# Shaping a minibinder for a Myxococcota PH domain-containing protein

The target is a PH domain-containing protein from Myxococcota. Its site is a mostly helical surface, with nonpolar side chains among polar and charged ones.

Target sequence: MEILMSRTKKTAVLVAERGGEWSEWVEPLRDDVDDIAIVLQRQGESPSELATRVRERVAELQLEGELVAAALVGGDRWDPDTLSARSLMIRAIVSQMVPTGQGRLFLDGGGRAGRGRHAMQALAAVVEDQVGGGIAVLTQSPAVAPMAPARAA

Starting 79-residue minibinder: SLSPEAREFIEELLDYLLRNVDPEEAEEIKEELLDAVEERGVTVMRVLAKLIGMIFNQAGPEEVVRQLREFIEEIRAGR

Folding the sequences together gives this model.
Amino acid sequence: MEILMSRTKKTAVLVAERGGEWSEWVEPLRDDVDDIAIVLQRQGESPSELATRVRERVAELQLEGELVAAALVGGDRWDPDTLSARSLMIRAIVSQMVPTGQGRLFLDGGGRAGRGRHAMQALAAVVEDQVGGGIAVLTQSPAVAPMAPARAA
Amino acid sequence: SLSPEAREFIEELLDYLLRNVDPEEAEEIKEELLDAVEERGVTVMRVLAKLIGMIFNQAGPEEVVRQLREFIEEIRAGR
Repeated sequence: MEILMSRTKKTAVLVAERGGEWSEWVEPLRDDVDDIAIVLQRQGESPSELATRVRERVAELQLEGELVAAALVGGDRWDPDTLSARSLMIRAIVSQMVPTGQGRLFLDGGGRAGRGRHAMQALAAVVEDQVGGGIAVLTQSPAVAPMAPARAA
Repeated sequence: SLSPEAREFIEELLDYLLRNVDPEEAEEIKEELLDAVEERGVTVMRVLAKLIGMIFNQAGPEEVVRQLREFIEEIRAGR
């Protein structure tokens, strides 16, 4: 009989709203994971319809393994209805991530001044406060991800 | 104080949160909050975190009113 505890598959999810620059997130999210799911908002898809698809995809990923990394790349809309749908997507992701104890959630507001940056920073602070350190919540762009230190061995 | 852009965004969030509250009460709360924020120089980020937090937690109208009135009291008390 073999014990397979060390073989738990590690997954990531990348969610992008329309107008979000998502492609640069693929490589950073693939680090240390076995599989990545990409959920892109479709033309004409409402924020709530996207949130439904995200919940469904995250539930499927839970059956495949442990969700250990996620990025939500915000688009051009920052109205309250879009923020509400975005919050639902984050809640779905976080609910699957926190039990792993190793999750990293990236919230990308597009890096522009004004509503997107402030709103995503505020949302990240809310999420971080509620998860109480069970996962890392990050608002940095993938282009500025820190380099791993050099190793002697 | 709040920039015009930040004030507009905060008012949009408040209108959303208070959409199922009695209109007269909703206007009273909005005025009191904005007045308190301006009086005490509360940062935009602190206000946004409060409002977005209620959106994130799907707060119902009674909870929104309670939390906003508590927030106004905290601000005016210098907390």

All structures and binding outcomes here are computed estimates, and none has been measured.

The binder's first helix initially meets target Pro80, Leu83, Ser84, Arg115 and Ala119. Its third helix lies against two target stretches, Ser84 to Arg91 and His118 to Gln130. Each round makes swaps in the reference, the best design so far, beginning with the starting sequence.

## Round 1

Do histidine in place of Phe9 and phenylalanine in place of Leu13 strengthen binding? No, predicted binding weakens, and both are dropped. His9 keeps target Arg115 but loses Leu83 and Ala119, and binder Glu12 loses its salt bridge to Arg115. Phe13 reaches target Leu83, apparently without making up the loss.

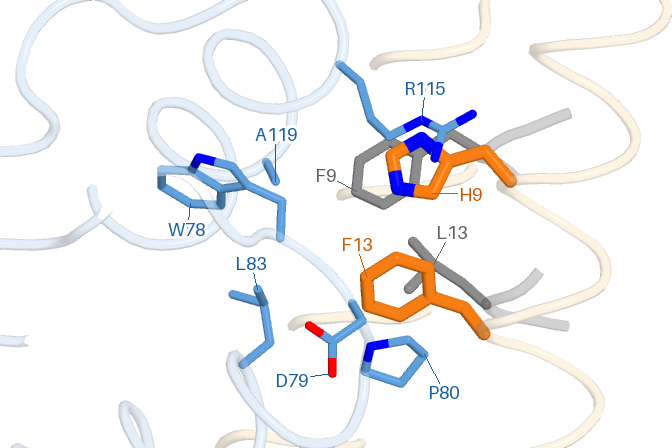
Histidine in place of Phe9 and phenylalanine in place of Leu13, old side chains gray and new orange, with target Pro80, Leu83 and Arg115 in blue. Each close-up shows one of several predicted models, with close polar atoms joined by dashes; the description keeps to bonds found in a majority of the models.

## Round 2

Do serine in place of Leu13 and valine in place of Phe56 reduce affinity? Yes, computed affinity falls sharply, so the reference stays. No reliable bound arrangement emerges. Leu13 normally touches target Pro80, and Phe56 nestles among Ser87, Ile90, Arg91, Val126, Val127 and Gln130, so shrinking both probably removes important packing.

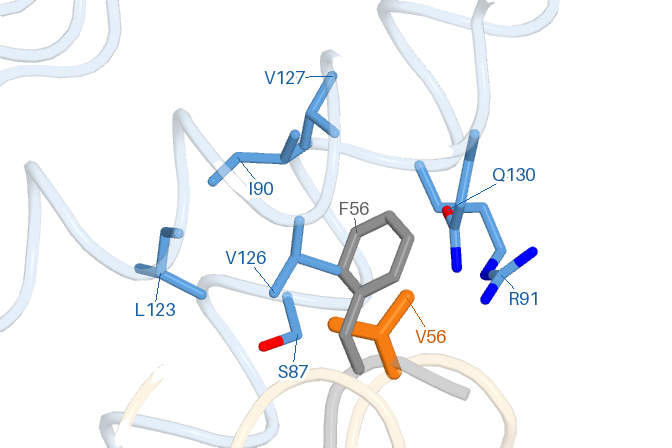
Valine in place of Phe56, near target Ile90, Arg91 and Val126.

## Round 3

What is glutamate in place of Asn57 likely to do to binding? It is predicted to diminish it greatly, and is discarded. The hydrogen bond to target Gln130 disappears, as does that between binder Tyr16 and target Ser84. Glu57 only grazes the target, perhaps leaving its charge without a partner.

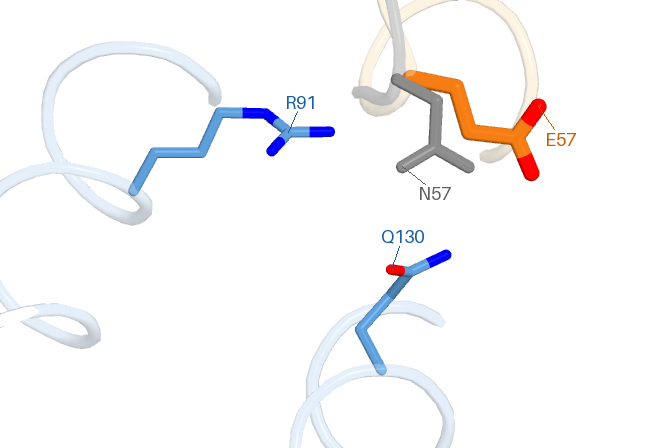
Glutamate in place of Asn57, near target Arg91 and Gln130.

## Round 4

With tryptophan in place of Phe9 and methionine in place of both Leu48 and Gln58, would binding remain the same? No, it is expected to decrease, and the reference stands. Trp9 hydrogen-bonds to the target's Trp78 backbone but leaves Leu83. Met48 gives up leucine's contact with target His118, while position 58 stays peripheral. Either loss could contribute.

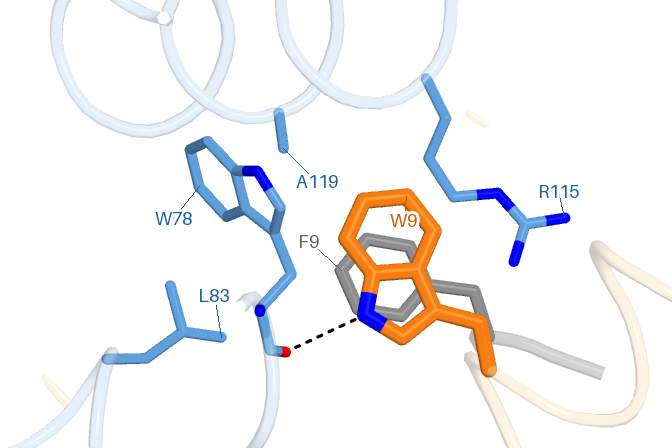
Tryptophan in place of Phe9, near target Trp78, Leu83 and Arg115.

## Round 5

How does binding fare with tyrosine in place of Phe56? Predicted binding improves, making this the new reference. Tyr56 retains all of phenylalanine's contacts and adds a backbone hydrogen bond with target Arg91. The pocket seems to suit an aromatic ring with a polar tip.

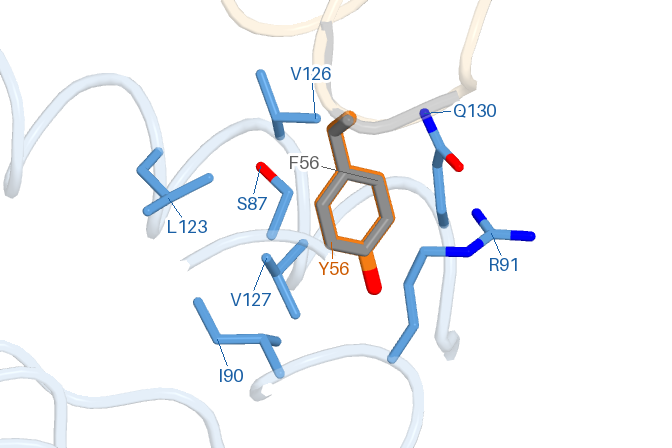
Tyrosine in place of Phe56, among target Ile90, Arg91 and Gln130.

## Round 6

Do asparagine in place of Ile52, threonine in place of Ile55 and phenylalanine in place of Tyr56 bring stronger binding? No, modelled binding weakens severely, with no dependable placement, and none is kept. Besides removing the tyrosine hydroxyl, the swaps make polar the residues facing target Ala119, Leu123 and Ser84, probably eroding hydrophobic packing.

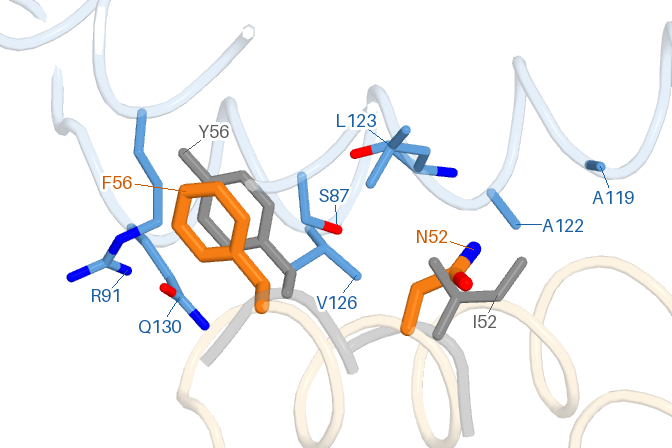
Phenylalanine in place of Tyr56 and asparagine in place of Ile52, near target Arg91, Ala119 and Leu123.

## Round 7

Does lysine in place of Tyr16 reduce affinity? Yes, predicted affinity decreases, so tyrosine stays. Lys16 still touches target Pro80 but trades the Ser84 hydrogen bond for a salt bridge with Asp81. Charges are costly to strip of water, which may make this a poor exchange.

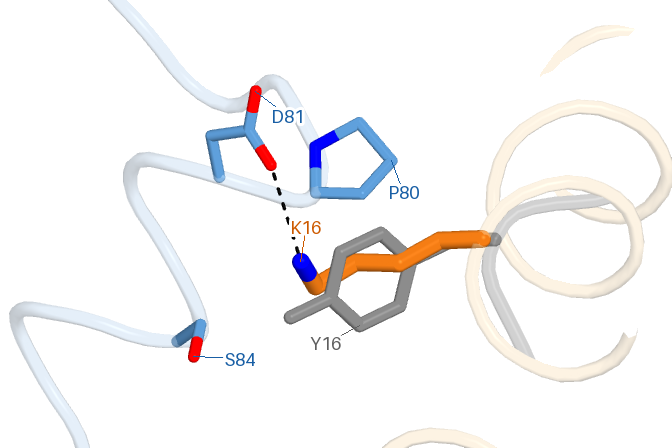
Lysine in place of Tyr16, beside target Pro80, Asp81 and Ser84.

## Round 8

What is histidine in place of Ala49 likely to do? Likely nothing: computed binding is about the same, and the swap is left behind. Where alanine hardly reaches the target, histidine rests against Ala125 and Val126 and hydrogen-bonds to Asp129. The contacts do not explain why no gain follows.

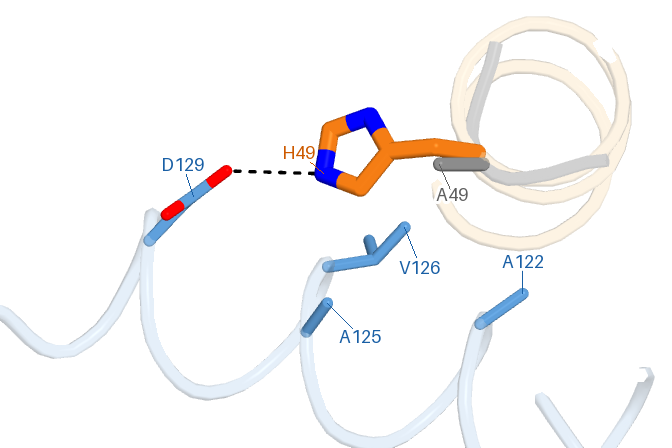
Histidine in place of Ala49, near target Ala125, Val126 and Asp129.

## Round 9

If arginine in place of Glu12 and glutamine in place of Asn57 were the only differences, would binding hold steady? No, it is predicted to decrease, and neither is retained. Arg12 touches target Asp79 but forfeits the salt bridge with Arg115, which it may now repel. Gln57 also loses the hydrogen bond to target Gln130.

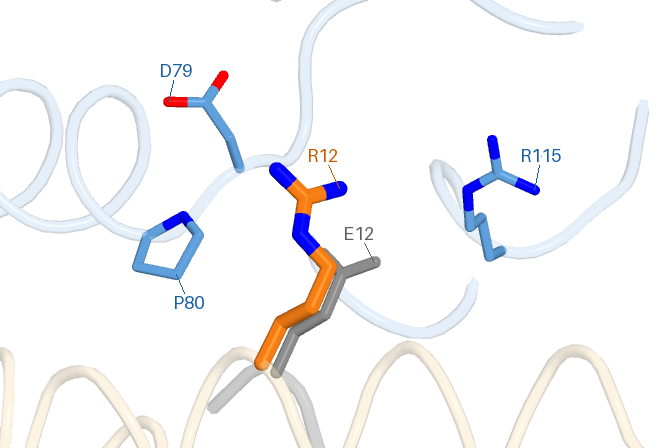
Arginine in place of Glu12, near target Asp79, Pro80 and Arg115.

## Round 10

What is the outcome of threonine in place of Tyr56? Modelled binding is greatly impaired, so tyrosine remains. Threonine touches only target Ser87, losing Ile90, Arg91, Val126, Val127 and Gln130. This lone swap suggests that the pocket needs a large side chain to span it.

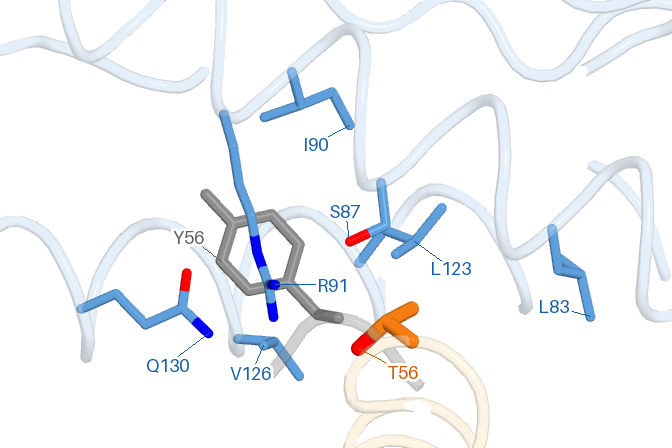
Threonine in place of Tyr56, near target Ser87, Ile90 and Val126.

## Round 11

Does arginine in place of Leu13 strengthen binding? No, predicted binding weakens sharply, and leucine stays. Arg13 keeps target Pro80 and hydrogen-bonds to the Trp78 backbone, but binder Phe9 leaves target Leu83 and binder Glu12 loses its salt bridge. A long, charged side chain here seems to unsettle its neighbours.

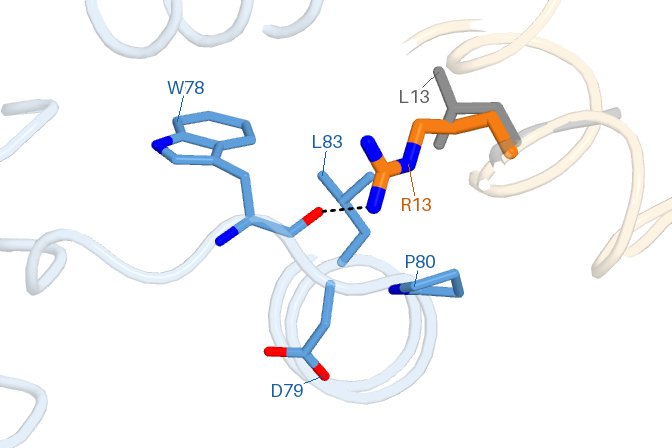
Arginine in place of Leu13, near target Trp78, Pro80 and Leu83.

## Round 12

Do arginine in place of Ala49, serine in place of Asn57 and leucine in place of binder Arg79 reduce affinity? No, computed affinity seems steady, and the reference is unchanged. Arg49 settles against target Ala122 and Ala125, while Ser57 lacks the Gln130 hydrogen bond and binder Met45 leaves target Gln121. Gains and losses may cancel. Binder position 79 makes no lasting contact either way.

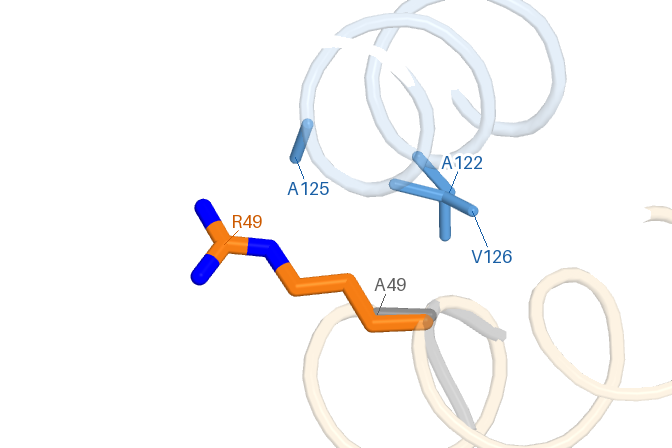
Arginine in place of Ala49, near target Ala122, Ala125 and Val126.

## Round 13

What are arginine in place of both Tyr16 and Tyr56, and tyrosine in place of Met45, likely to do? They are expected to diminish binding greatly, and all are dropped. No trustworthy complex is predicted. Charge in the largely nonpolar pocket around Tyr56 is a plausible cause, though contacts with target Ser84 and His118 are also at stake.

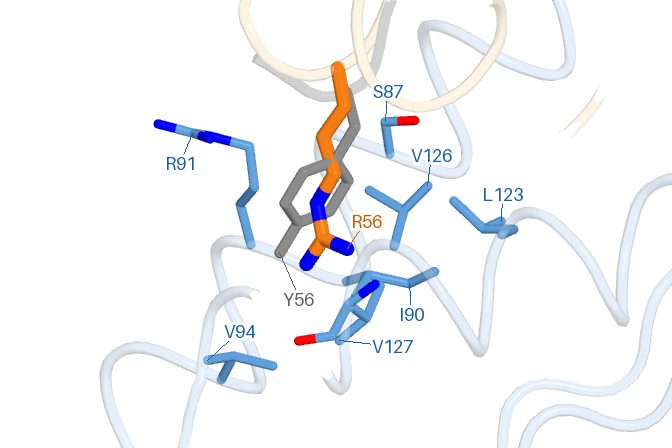
Arginine in place of Tyr56, overlaid on the earlier design's pose near target Ile90, Arg91 and Val94.

## Round 14

With aspartate in place of Phe9, phenylalanine in place of Leu13 and glutamine in place of Tyr56, would binding remain the same? No, predicted binding drops steeply, and the reference holds. The binder's placement becomes uncertain. Removing the rings that meet target Leu83 and Ile90 may loosen both contacting helices at once.

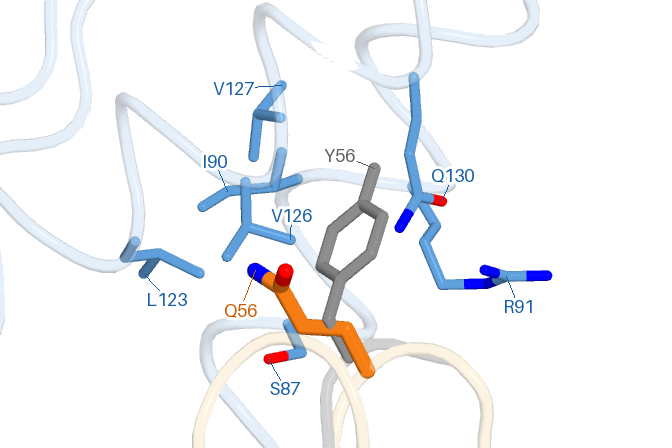
Glutamine in place of Tyr56, overlaid on the earlier design's pose near target Ile90, Arg91 and Val126.

## Round 15

How does binding fare with arginine in place of both Val44 and Ala49, and phenylalanine in place of Asn57? Modelled binding improves, and all three enter the reference. Arg44 touches and hydrogen-bonds to target His118, where valine has no regular partner. Arg49 meets target Ala125 and forms a salt bridge with Asp129. Phe57 leans on target Gln130, which now hydrogen-bonds to binder Tyr56 instead of position 57. No swap earns sole credit, and Arg49 also appears in the neutral round 12.

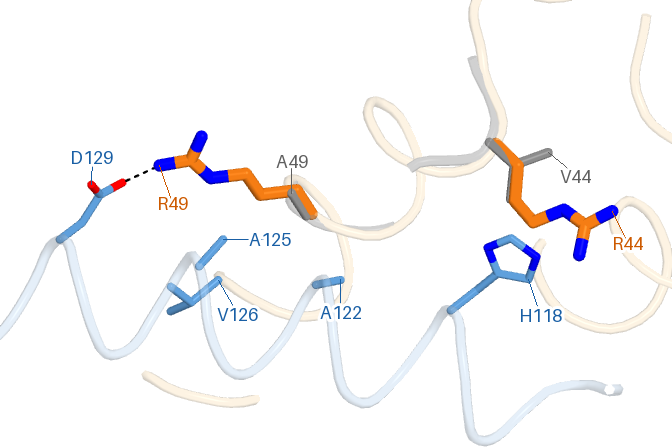
Arginine in place of both Ala49 and Val44, near target His118, Ala125 and Asp129.

## Round 16

Do tryptophan in place of Glu8 and isoleucine in place of Gly53 bring stronger binding? No, computed binding weakens greatly, and both are discarded. Trp8 loses glutamate's faint contact with target Arg115. Ile53 presses on target Val126, while binder Tyr56 loses its hold on Gln130, suggesting crowding beside the pocket.

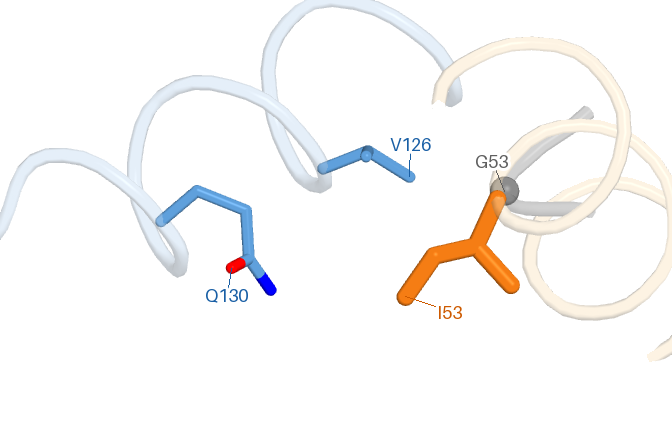
Isoleucine in place of Gly53, near target Val126 and Gln130.

## Round 17

Do tyrosine in place of Phe9 and glutamine in place of Met45 reduce affinity? No, predicted affinity increases, and both are kept. Tyr9 retains target Arg115 and Ala119, touches Trp78 and hydrogen-bonds to its backbone. It leaves Leu83, which binder Ile52 picks up. Gln45 keeps target Gln121, loses Ala122 and hydrogen-bonds to His118. Either new bond may help, though Trp9 makes the same contacts as Tyr9 in round 4 without a net gain.

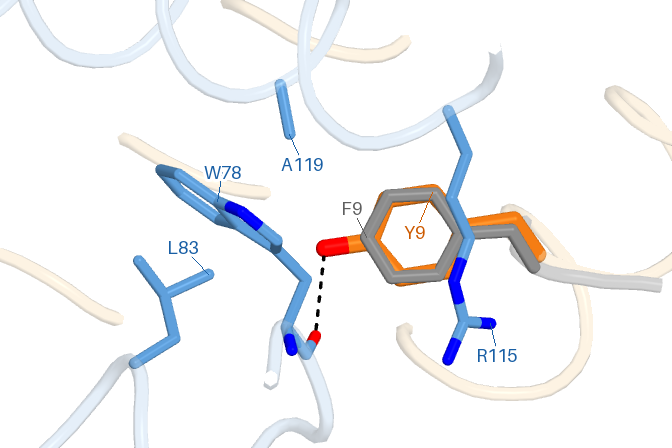
Tyrosine in place of Phe9, near target Trp78, Arg115 and Ala119.

## What this target wants

Round 17 gives the best design, predicted to bind far better than the start. It carries the new residues Tyr9, Arg44, Gln45, Arg49, Tyr56 and Phe57.

Final sequence: SLSPEAREYIEELLDYLLRNVDPEEAEEIKEELLDAVEERGVTRQRVLRKLIGMIYFQAGPEEVVRQLREFIEEIRAGR

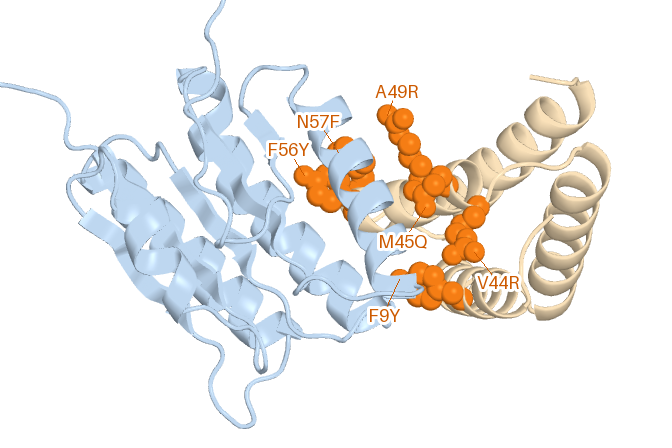
The final complex, target pale blue and binder pale orange, with side chains that differ from the start as orange spheres.

The predictions favor a large aromatic at binder position 56, preferably tyrosine, bridging the target helices at Ile90 and Val126. This is the only gain traced to a single swap. Nearby, they favor keeping Leu48, Ile52 and Ile55 nonpolar and Gly53 small, although that evidence comes from combined swaps.

On the binder's first helix, they favor an aromatic at 9, an acid at 12 facing target Arg115, leucine at 13 against Pro80, and tyrosine at 16 reaching Ser84. On the third, the preferred combination has hydrogen-bonding side chains at 44 and 45 for target His118, arginine at 49 over Ala125, and phenylalanine at 57 against Gln130. The Arg49 salt bridge is absent from the final model.

The predictions argue against shrinking position 56, or placing arginine at 13, lysine at 16 or glutamate at 57. New polar contacts seem most useful when the existing packing and the salt bridge to target Arg115 survive.